The target is TsaE from Chloroflexota, a bacterial protein that helps make the tRNA modification threonylcarbamoyladenosine.

Target sequence: MTTAQLLERISKDETTTRRIGAALGHWLQPGDIVAVQGPLGAGKTRFIQGIAEGLGVTEPVQSPSFILIQAYSLPGGGRFYHVDLYRLEDPEAVWALGLWDLFDETAIIAMEWPERASGFIPEPYLRVTLIPVEDTIRHIRIEALGAFPLESLRALQTLLDRE

Starting minibinder, 85 residues: MPPLEGADFEIVFERDKDGNLKLKEIKPESEAAKGLKITVEPLKDDDKYVKFEVEGDNVQGGIARLEQDPENNLVSVSIKVLRKQ

Here is the predicted structure of the unmutated complex.
């Protein structure tokens, strides 16, 4: 298992957290998966809204307590999926959701509560960790799991360093 | 994944020139929807986002698929409700 750290930073406010998400969204390509972890209230949904903005998705519909999978059309074709596994207690239920049927070469997936699908997320993927410090301040870590092209990772690091 | 077949609700929004969503229609699409109550409300502090709530027996959550029709300024949301076994 290969893990590379791409970013570790203190974000001072929600706007900065969303901007980091948008930088990531600008870099993502069809087939990419982003696993966003952190406790309830850590800002995972806001970070993913940033990702959606960076992808050019303008109308994310949100229901963090009810909707498990939200599908959006990408401007250039393909789909963006916002997956929230908070309500799933059993990893085997991930199969019943047909989550793998959502994965194709045109799909981009951002997933909240990825630990509910532990062991089922195909590598390579990105892992984002959000830890509340206080108020709107967050400790943010971004890691690459599995084999990404080194050229691609360097481009992402450069983009993230500008934020 | 095939289209979201077997949806319980289709919800249609009109998007205004500022990007805000206005609820236009809630359509039940299945017999099971008759025993369910869906509520659609804007999220606090942001009229560009909406929250769905579904009440009914053994409701576990939902799957939503959003499609845009920019020529007509419409956003359609198909919802399939998941229930506990």
């Amino acid at each position: 298992m290969t893990t590379a750290q791409l970013l570790e930073r203190i974000s001072k406010d929600e706007t900065t957290t969303r901007r980091i998400g948008a930088a990531l969204g600008h870099w993502l390509q069809p087939g990419d998966i982003v696993a966003v972890q952190g406790p309830l209230g850590a800002g995972k949904t806001r970070f993913i809204q940033g990702i959606a903005e960076g992808l050019g998705v303008t109308e994310p519909v949100q229901s963090p307590s009810f909707i498990l999978i939200q599908a959006y059309s990408l401007p250039g074709g393909g789909r963006f999926y916002h997956v929230d596994l908070y309500r799933l207690e059993d990893p085997e239920a991930v199969w019943a959701l047909g989550l793998w049927d959502l994965f194709d070469e045109t799909a981009i997936i951002a997933m909240e509560w990825p630990e509910r699908a532990s062991g089922f997320i195909p590598e390579p993927y990105l892992r984002v960790t959000l830890i509340p410090v206080e108020d709107t301040i967050r400790h943010i870590r971004i890691e690459a799991l599995g084999a990404f092209p080194l050229e691609s990772l360097r481009a992402l690091q450069t983009l993230l360093d500008r934020e | 994944m095939p289209p979201l077949e077997g949806a319980d609700f289709e919800i249609v929004f009109e998007r205004d020139k500022d990007g805000n969503l206005k609820l236009k229609e809630i359509k039940p699409e299945s017999e099971a929807a008759k025993g369910l109550k869906i509520t659609v409300e804007p999220l606090k502090d942001d009229d560009k986002y909406v929250k769905f709530e579904v009440e009914g027996d053994n409701v576990q959550g939902g799957i939503a698929r959003l499609e845009q029709d920019p020529e007509n300024n419409l956003v359609s949301v198909s919802i399939k409700v998941l229930r506990k076994q």

The site centers on the target strand from Ile69 to Ser73 and the loop leading into it, which includes Pro60, Val61 and Phe66. Nearby are the target's Arg79 and Tyr81 and the helical residues Leu97, Asp101 and Leu102.

All structures here are computed, and every outcome is calculated from the modelled interface rather than measured. Each candidate carries mutations in the template, meaning the best binder so far. The first template is the starting design, which cannot be placed reliably on the target.

What do A64R in binder strand 5 and V81I in strand 6 do together?

Prediction: The calculation disfavors the pair. Both side chains grow and one gains a charge, but neither design has a dependable position on the target, so no contact explains the loss.

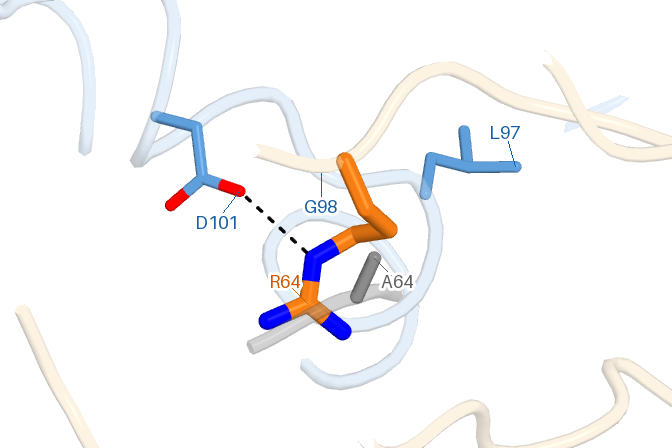
A64R near target Leu97, Gly98 and Asp101, with the template overlaid on the candidate's pose; the old side chain is gray, the new one orange and target residues blue. In every panel, a dashed line is a polar contact in that particular model; some don't hold up in repeat predictions, and the text doesn't count them.

How does the binder respond to R15K in strand 1 with F52T in strand 4?

Prediction: Predicted affinity is about the same. One mutation keeps a positive charge and the other trades an aromatic ring for a small polar group. With placement uncertain before and after, this says little about either position.

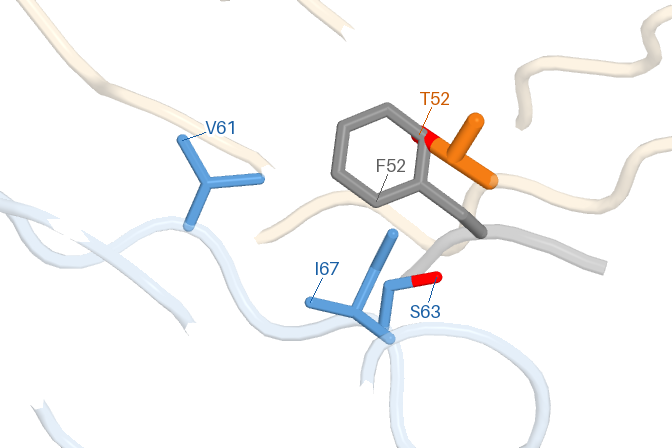
F52T beside target Val61, Ser63 and Ile67.

What if two tryptophans come in, Y49W in a loop and R65W in strand 5?

Prediction: The calculation has no real preference, and the template stays. This candidate does have modelled contacts: binder Trp49 lies against target Pro60, Val61 and Gln62, and binder Trp65 against target Ala71. Large rings can evidently reach the target without improving the design overall.

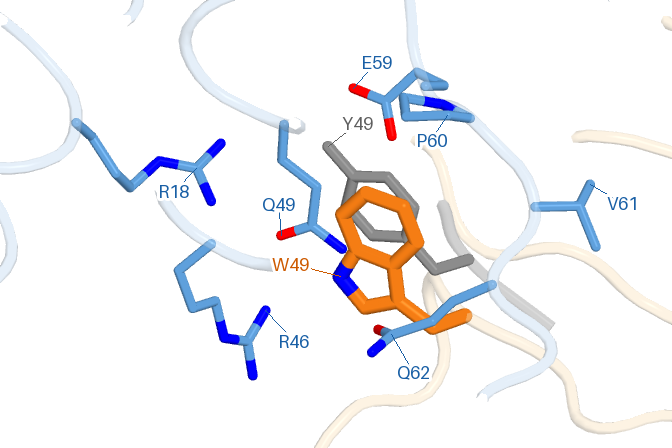
Y49W among target residues including Glu59, Pro60, Val61 and Gln62.

How does F52Q in strand 4 fare alongside G62L in strand 5?

Prediction: Predicted affinity is lower. A hydrophobic ring becomes a polar amide, and a bulky side chain appears where there was none. Either could be responsible, and there is no trustworthy complex to inspect.

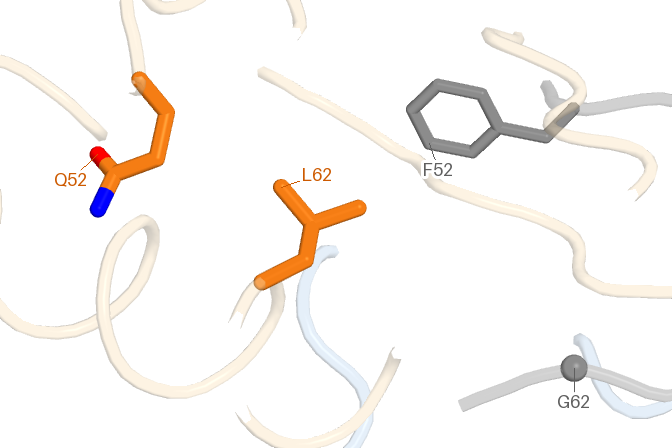
F52Q and G62L, with the template overlaid on the candidate's pose and no target residue near enough to draw.

Does I63V in strand 5 make a difference?

Prediction: It leaves predicted affinity essentially unchanged. Valine is one carbon smaller but keeps the branching that suits a strand, and the binder's placement remains unresolved.

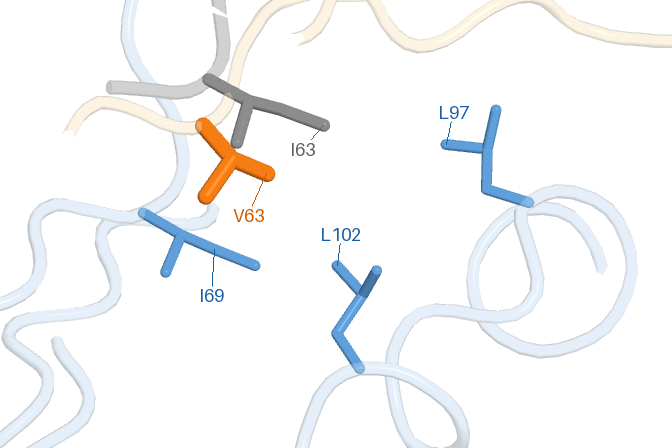
I63V with target Ile69, Leu97 and Leu102.

What about the loop mutation Y49F?

Prediction: It is neither favored nor disfavored by the calculation. Binder Phe49 rests on target Pro60 and Gln62, much as tryptophan does. The tyrosine hydroxyl seems to matter little in this template.

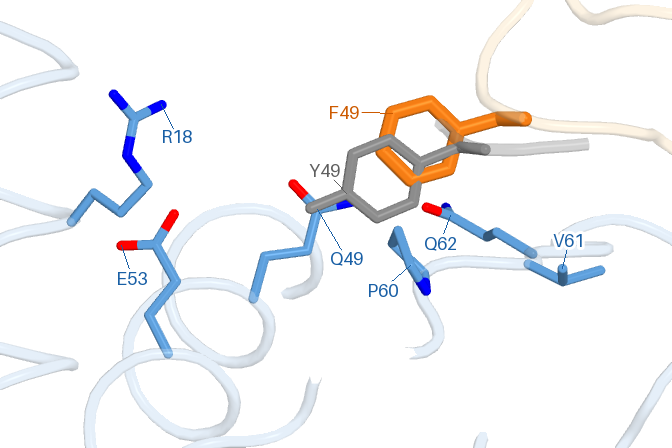
Y49F near target Pro60, Val61 and Gln62.

What follows from R65K in strand 5?

Prediction: The candidate has lower predicted affinity, so the starting design is still the template. Lysine keeps the charge but lacks arginine's flat guanidinium group. Neither binder settles into a credible pose, leaving the cause unclear.

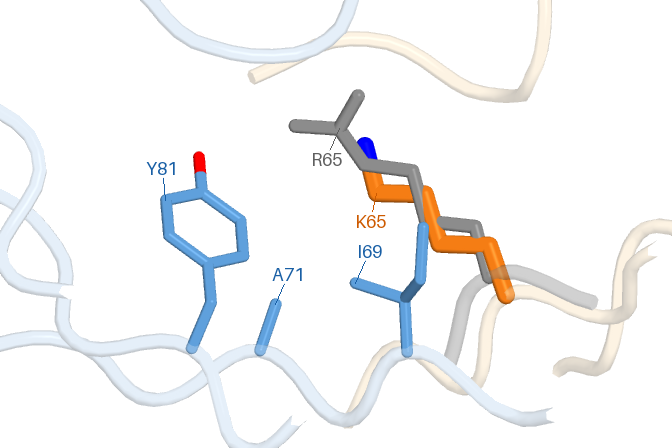
R65K near target Ile69, Ala71 and Tyr81, with the template overlaid on the candidate's pose.

What happens with M1A at the N terminus and L66V in strand 5?

Prediction: Predicted affinity is higher, and this candidate becomes the template. The binder now has a well-defined position. Its Val66 sits against target Val61 and Tyr72 and shares a backbone hydrogen bond with target Ala71, while its Ala1 makes no lasting contact.

Valine branches at the beta carbon, next to the backbone, which favors an extended strand and may help strand 5 pair with the target. That points to L66V, although the two mutations are not tested apart.

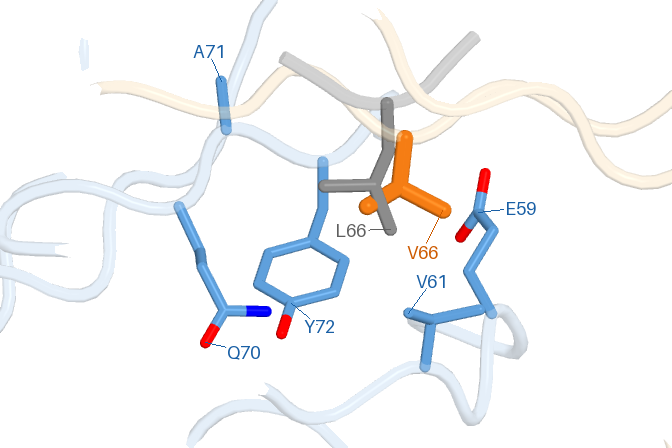
L66V with target Val61, Ala71 and Tyr72.

What is the effect of V75H in strand 6?

Prediction: The mutation is disfavored by the calculation. Binder Val75 only grazes target Val61, yet with histidine the placement becomes uncertain. So light a contact hardly explains this; the larger, more polar ring may disturb the binder's own packing.

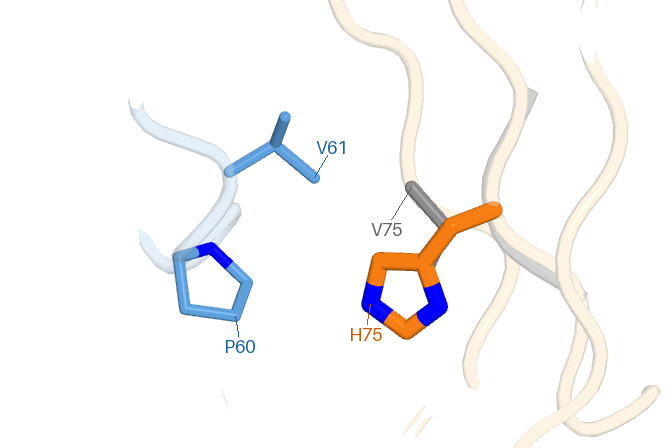
V75H overlaid on the template's pose, near target Pro60 and Val61.

How does V54S in strand 4 compare with the template?

Prediction: The two are about level in predicted affinity, and valine stays. Both valine and serine contact target Phe66, suggesting that this spot can accept a small polar side chain as well as a hydrophobic one.

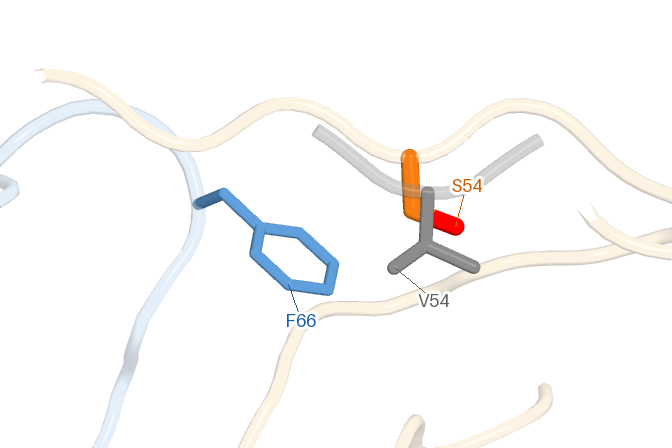
V54S next to target Phe66.

What does V81H do in strand 6?

Prediction: Predicted affinity is far lower. Binder Val81 has no consistent target contact in this template, yet the histidine candidate loses its defined pose. The contacts offer no explanation, though the strand may need a compact hydrophobic residue to hold its shape.

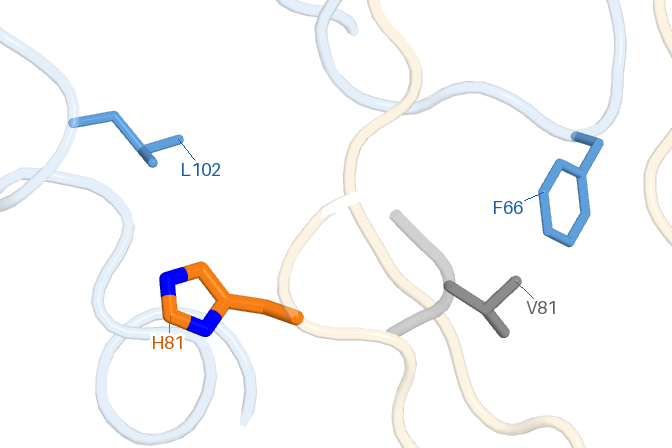
V81H overlaid on the template's pose, near target Phe66 and Leu102.

What comes of combining P2V in the N-terminal loop with L82S in strand 6?

Prediction: The calculation strongly disfavors the combination. In the template, binder Pro2 makes no persistent contact, while binder Leu82 lies against target Leu97. The candidate cannot be placed reliably. Losing the hydrophobic contact between leucines is a plausible cause, but P2V may contribute.

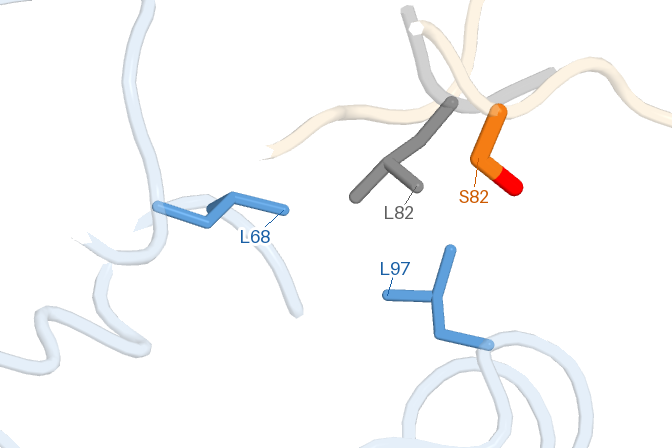
L82S overlaid on the template's pose, near target Leu68 and Leu97.

And if strand 5 takes A64G?

Prediction: This lowers predicted affinity. Binder Ala64 rests its methyl group on target Ile67 and forms backbone hydrogen bonds with target Ile69 and Ala71. With glycine, no clear pose remains. Glycine can make the same backbone bonds, so the likely costs are the missing methyl and added flexibility in the paired strand.

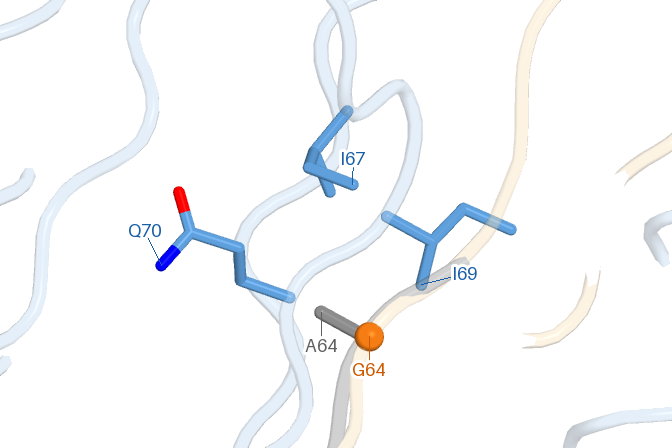
A64G overlaid on the template's pose, near target Ile67, Ile69 and Gln70.

Where do F52L in strand 4 and R65P in strand 5 leave the design?

Prediction: Its predicted affinity is much lower. In the template, binder Phe52 contacts target Val61 and Ser63, with a backbone hydrogen bond to the latter, and binder Arg65 lies against target Arg79. The candidate has no dependable placement. Proline fits strands poorly and is a natural suspect, but this pair cannot separate it from the loss of the ring.

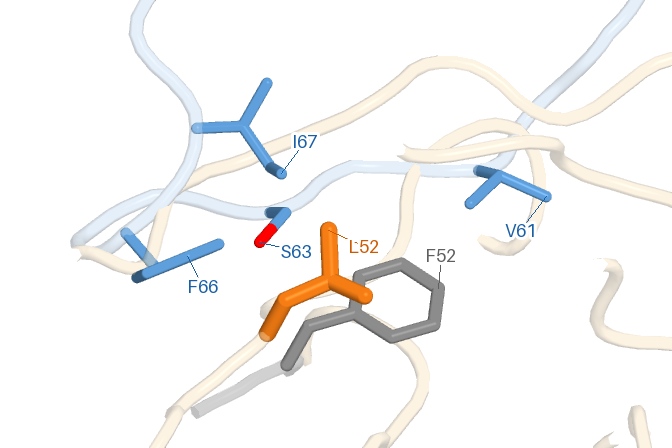
F52L overlaid on the template's pose, near target Val61, Ser63, Phe66 and Ile67.

How does V77I in strand 6 fare?

Prediction: It is strongly favored by the calculation and joins the template. Binder Val77 packs against target Val61, whereas Ile77 only brushes it, so tighter local contact is not the explanation.

Elsewhere, binder Val50 gains backbone hydrogen bonds with target Pro60 and Gln62. Binder Leu43 moves from target Pro64 to Gln62, and binder Phe52 loses its packing and hydrogen bond with target Ser63. The extra carbon may reseat the binder so that strand 4 pairs with the target loop.

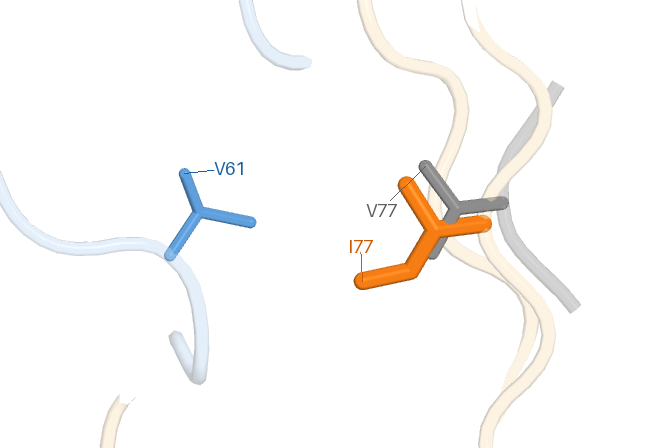
V77I beside target Val61.

What does R65P do by itself in strand 5?

Prediction: Predicted affinity is far lower. The mutation removes a positive charge close to target Arg79, which might seem helpful, but the pose becomes unreliable. Proline lacks a backbone NH and restricts the chain's angles, probably distorting the stretch where binder Ala64 and Val66 bond to the target.

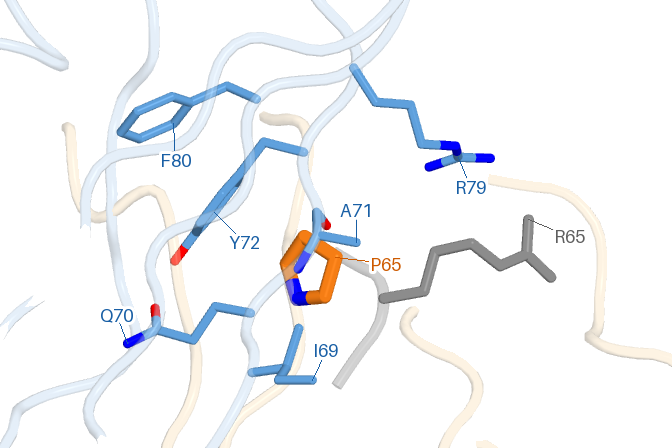
R65P overlaid on the template's pose, near target Ile69, Ala71 and Arg79.

What is the result of P3I in the N-terminal loop?

Prediction: The calculation favors it, and it is carried forward. Binder Pro3 contacts target Tyr81 and Leu102, whereas Ile3 reaches target Ile69, Leu97 and Leu102. A larger aliphatic side chain probably fills this hydrophobic patch better. Binder Pro2 also comes to rest on target Asp101, and binder Gln60 gains a backbone hydrogen bond to target Arg87 and packing against target Leu88.

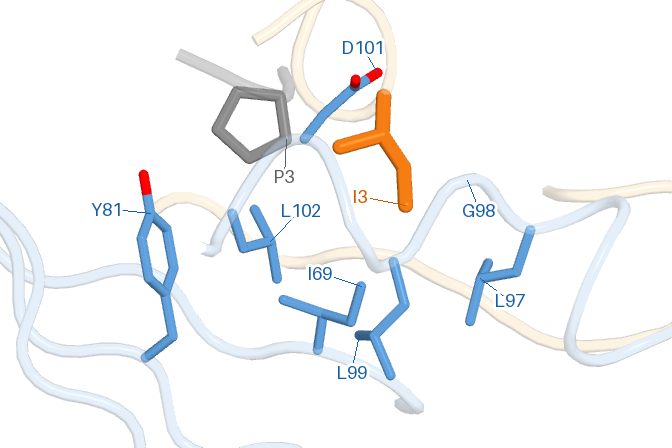
P3I with target Ile69, Tyr81, Leu97 and Leu102.

What changes with F52M in strand 4 and Q60L in strand 5?

Prediction: Predicted affinity holds about steady, and the template is kept. Binder Phe52 touches target Val61 and Ile67, while Met52 retains only Val61. Binder Leu60 stays against target Leu88 but lacks Gln60's hydrogen bond to target Arg87. The lost contacts may be minor, or the mutations may offset each other.

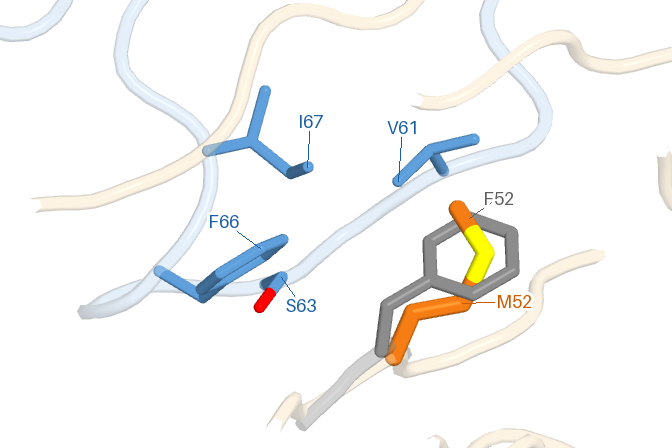
F52M near target Val61, Ser63, Phe66 and Ile67.

The best design overall carries M1A, P3I, L66V and V77I. Its interface is modelled with confidence, and its predicted affinity is far higher than that of the start.

Final sequence: APILEGADFEIVFERDKDGNLKLKEIKPESEAAKGLKITVEPLKDDDKYVKFEVEGDNVQGGIARVEQDPENNLVSISIKVLRKQ

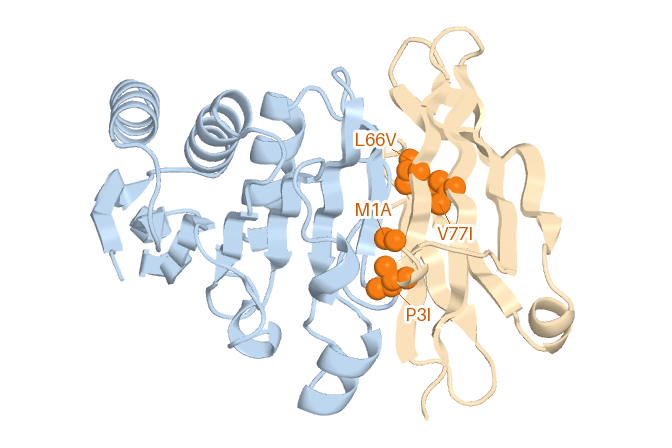
The whole final complex, with the target pale blue, the binder pale orange and side chains that differ from the start as orange spheres.

What does this target want from a binder?

The predictions favor backbone pairing supported by hydrophobic side chains. In binder strand 5, Gly62, Ala64 and Val66 hydrogen-bond along the target backbone between Phe66 and Ala71, while binder Val50 pairs with target Pro60 and Gln62. Alanine is preferred to glycine at position 64 and isoleucine to valine at 77. Valine appears to suit 66, though it is tested only with M1A.

Around this pairing, the favored model sets binder Ile3 into the patch of target Ile69, Leu97 and Leu102, binder Phe52 against target Val61 and Ile67, and binder Val54, Val59 and Val81 around target Phe66. Binder Glu67 adds a salt bridge to target Arg79. There appears to be room for other aromatic rings at binder position 49 and for serine at 54.

The predictions argue most strongly against proline at binder position 65, histidine at 81, and serine at 82 combined with P2V. Histidine at 75 and, in the starting design, lysine at 65 are also disfavored. In strand 6, the calculation prefers aliphatic side chains even where they make little contact with the target.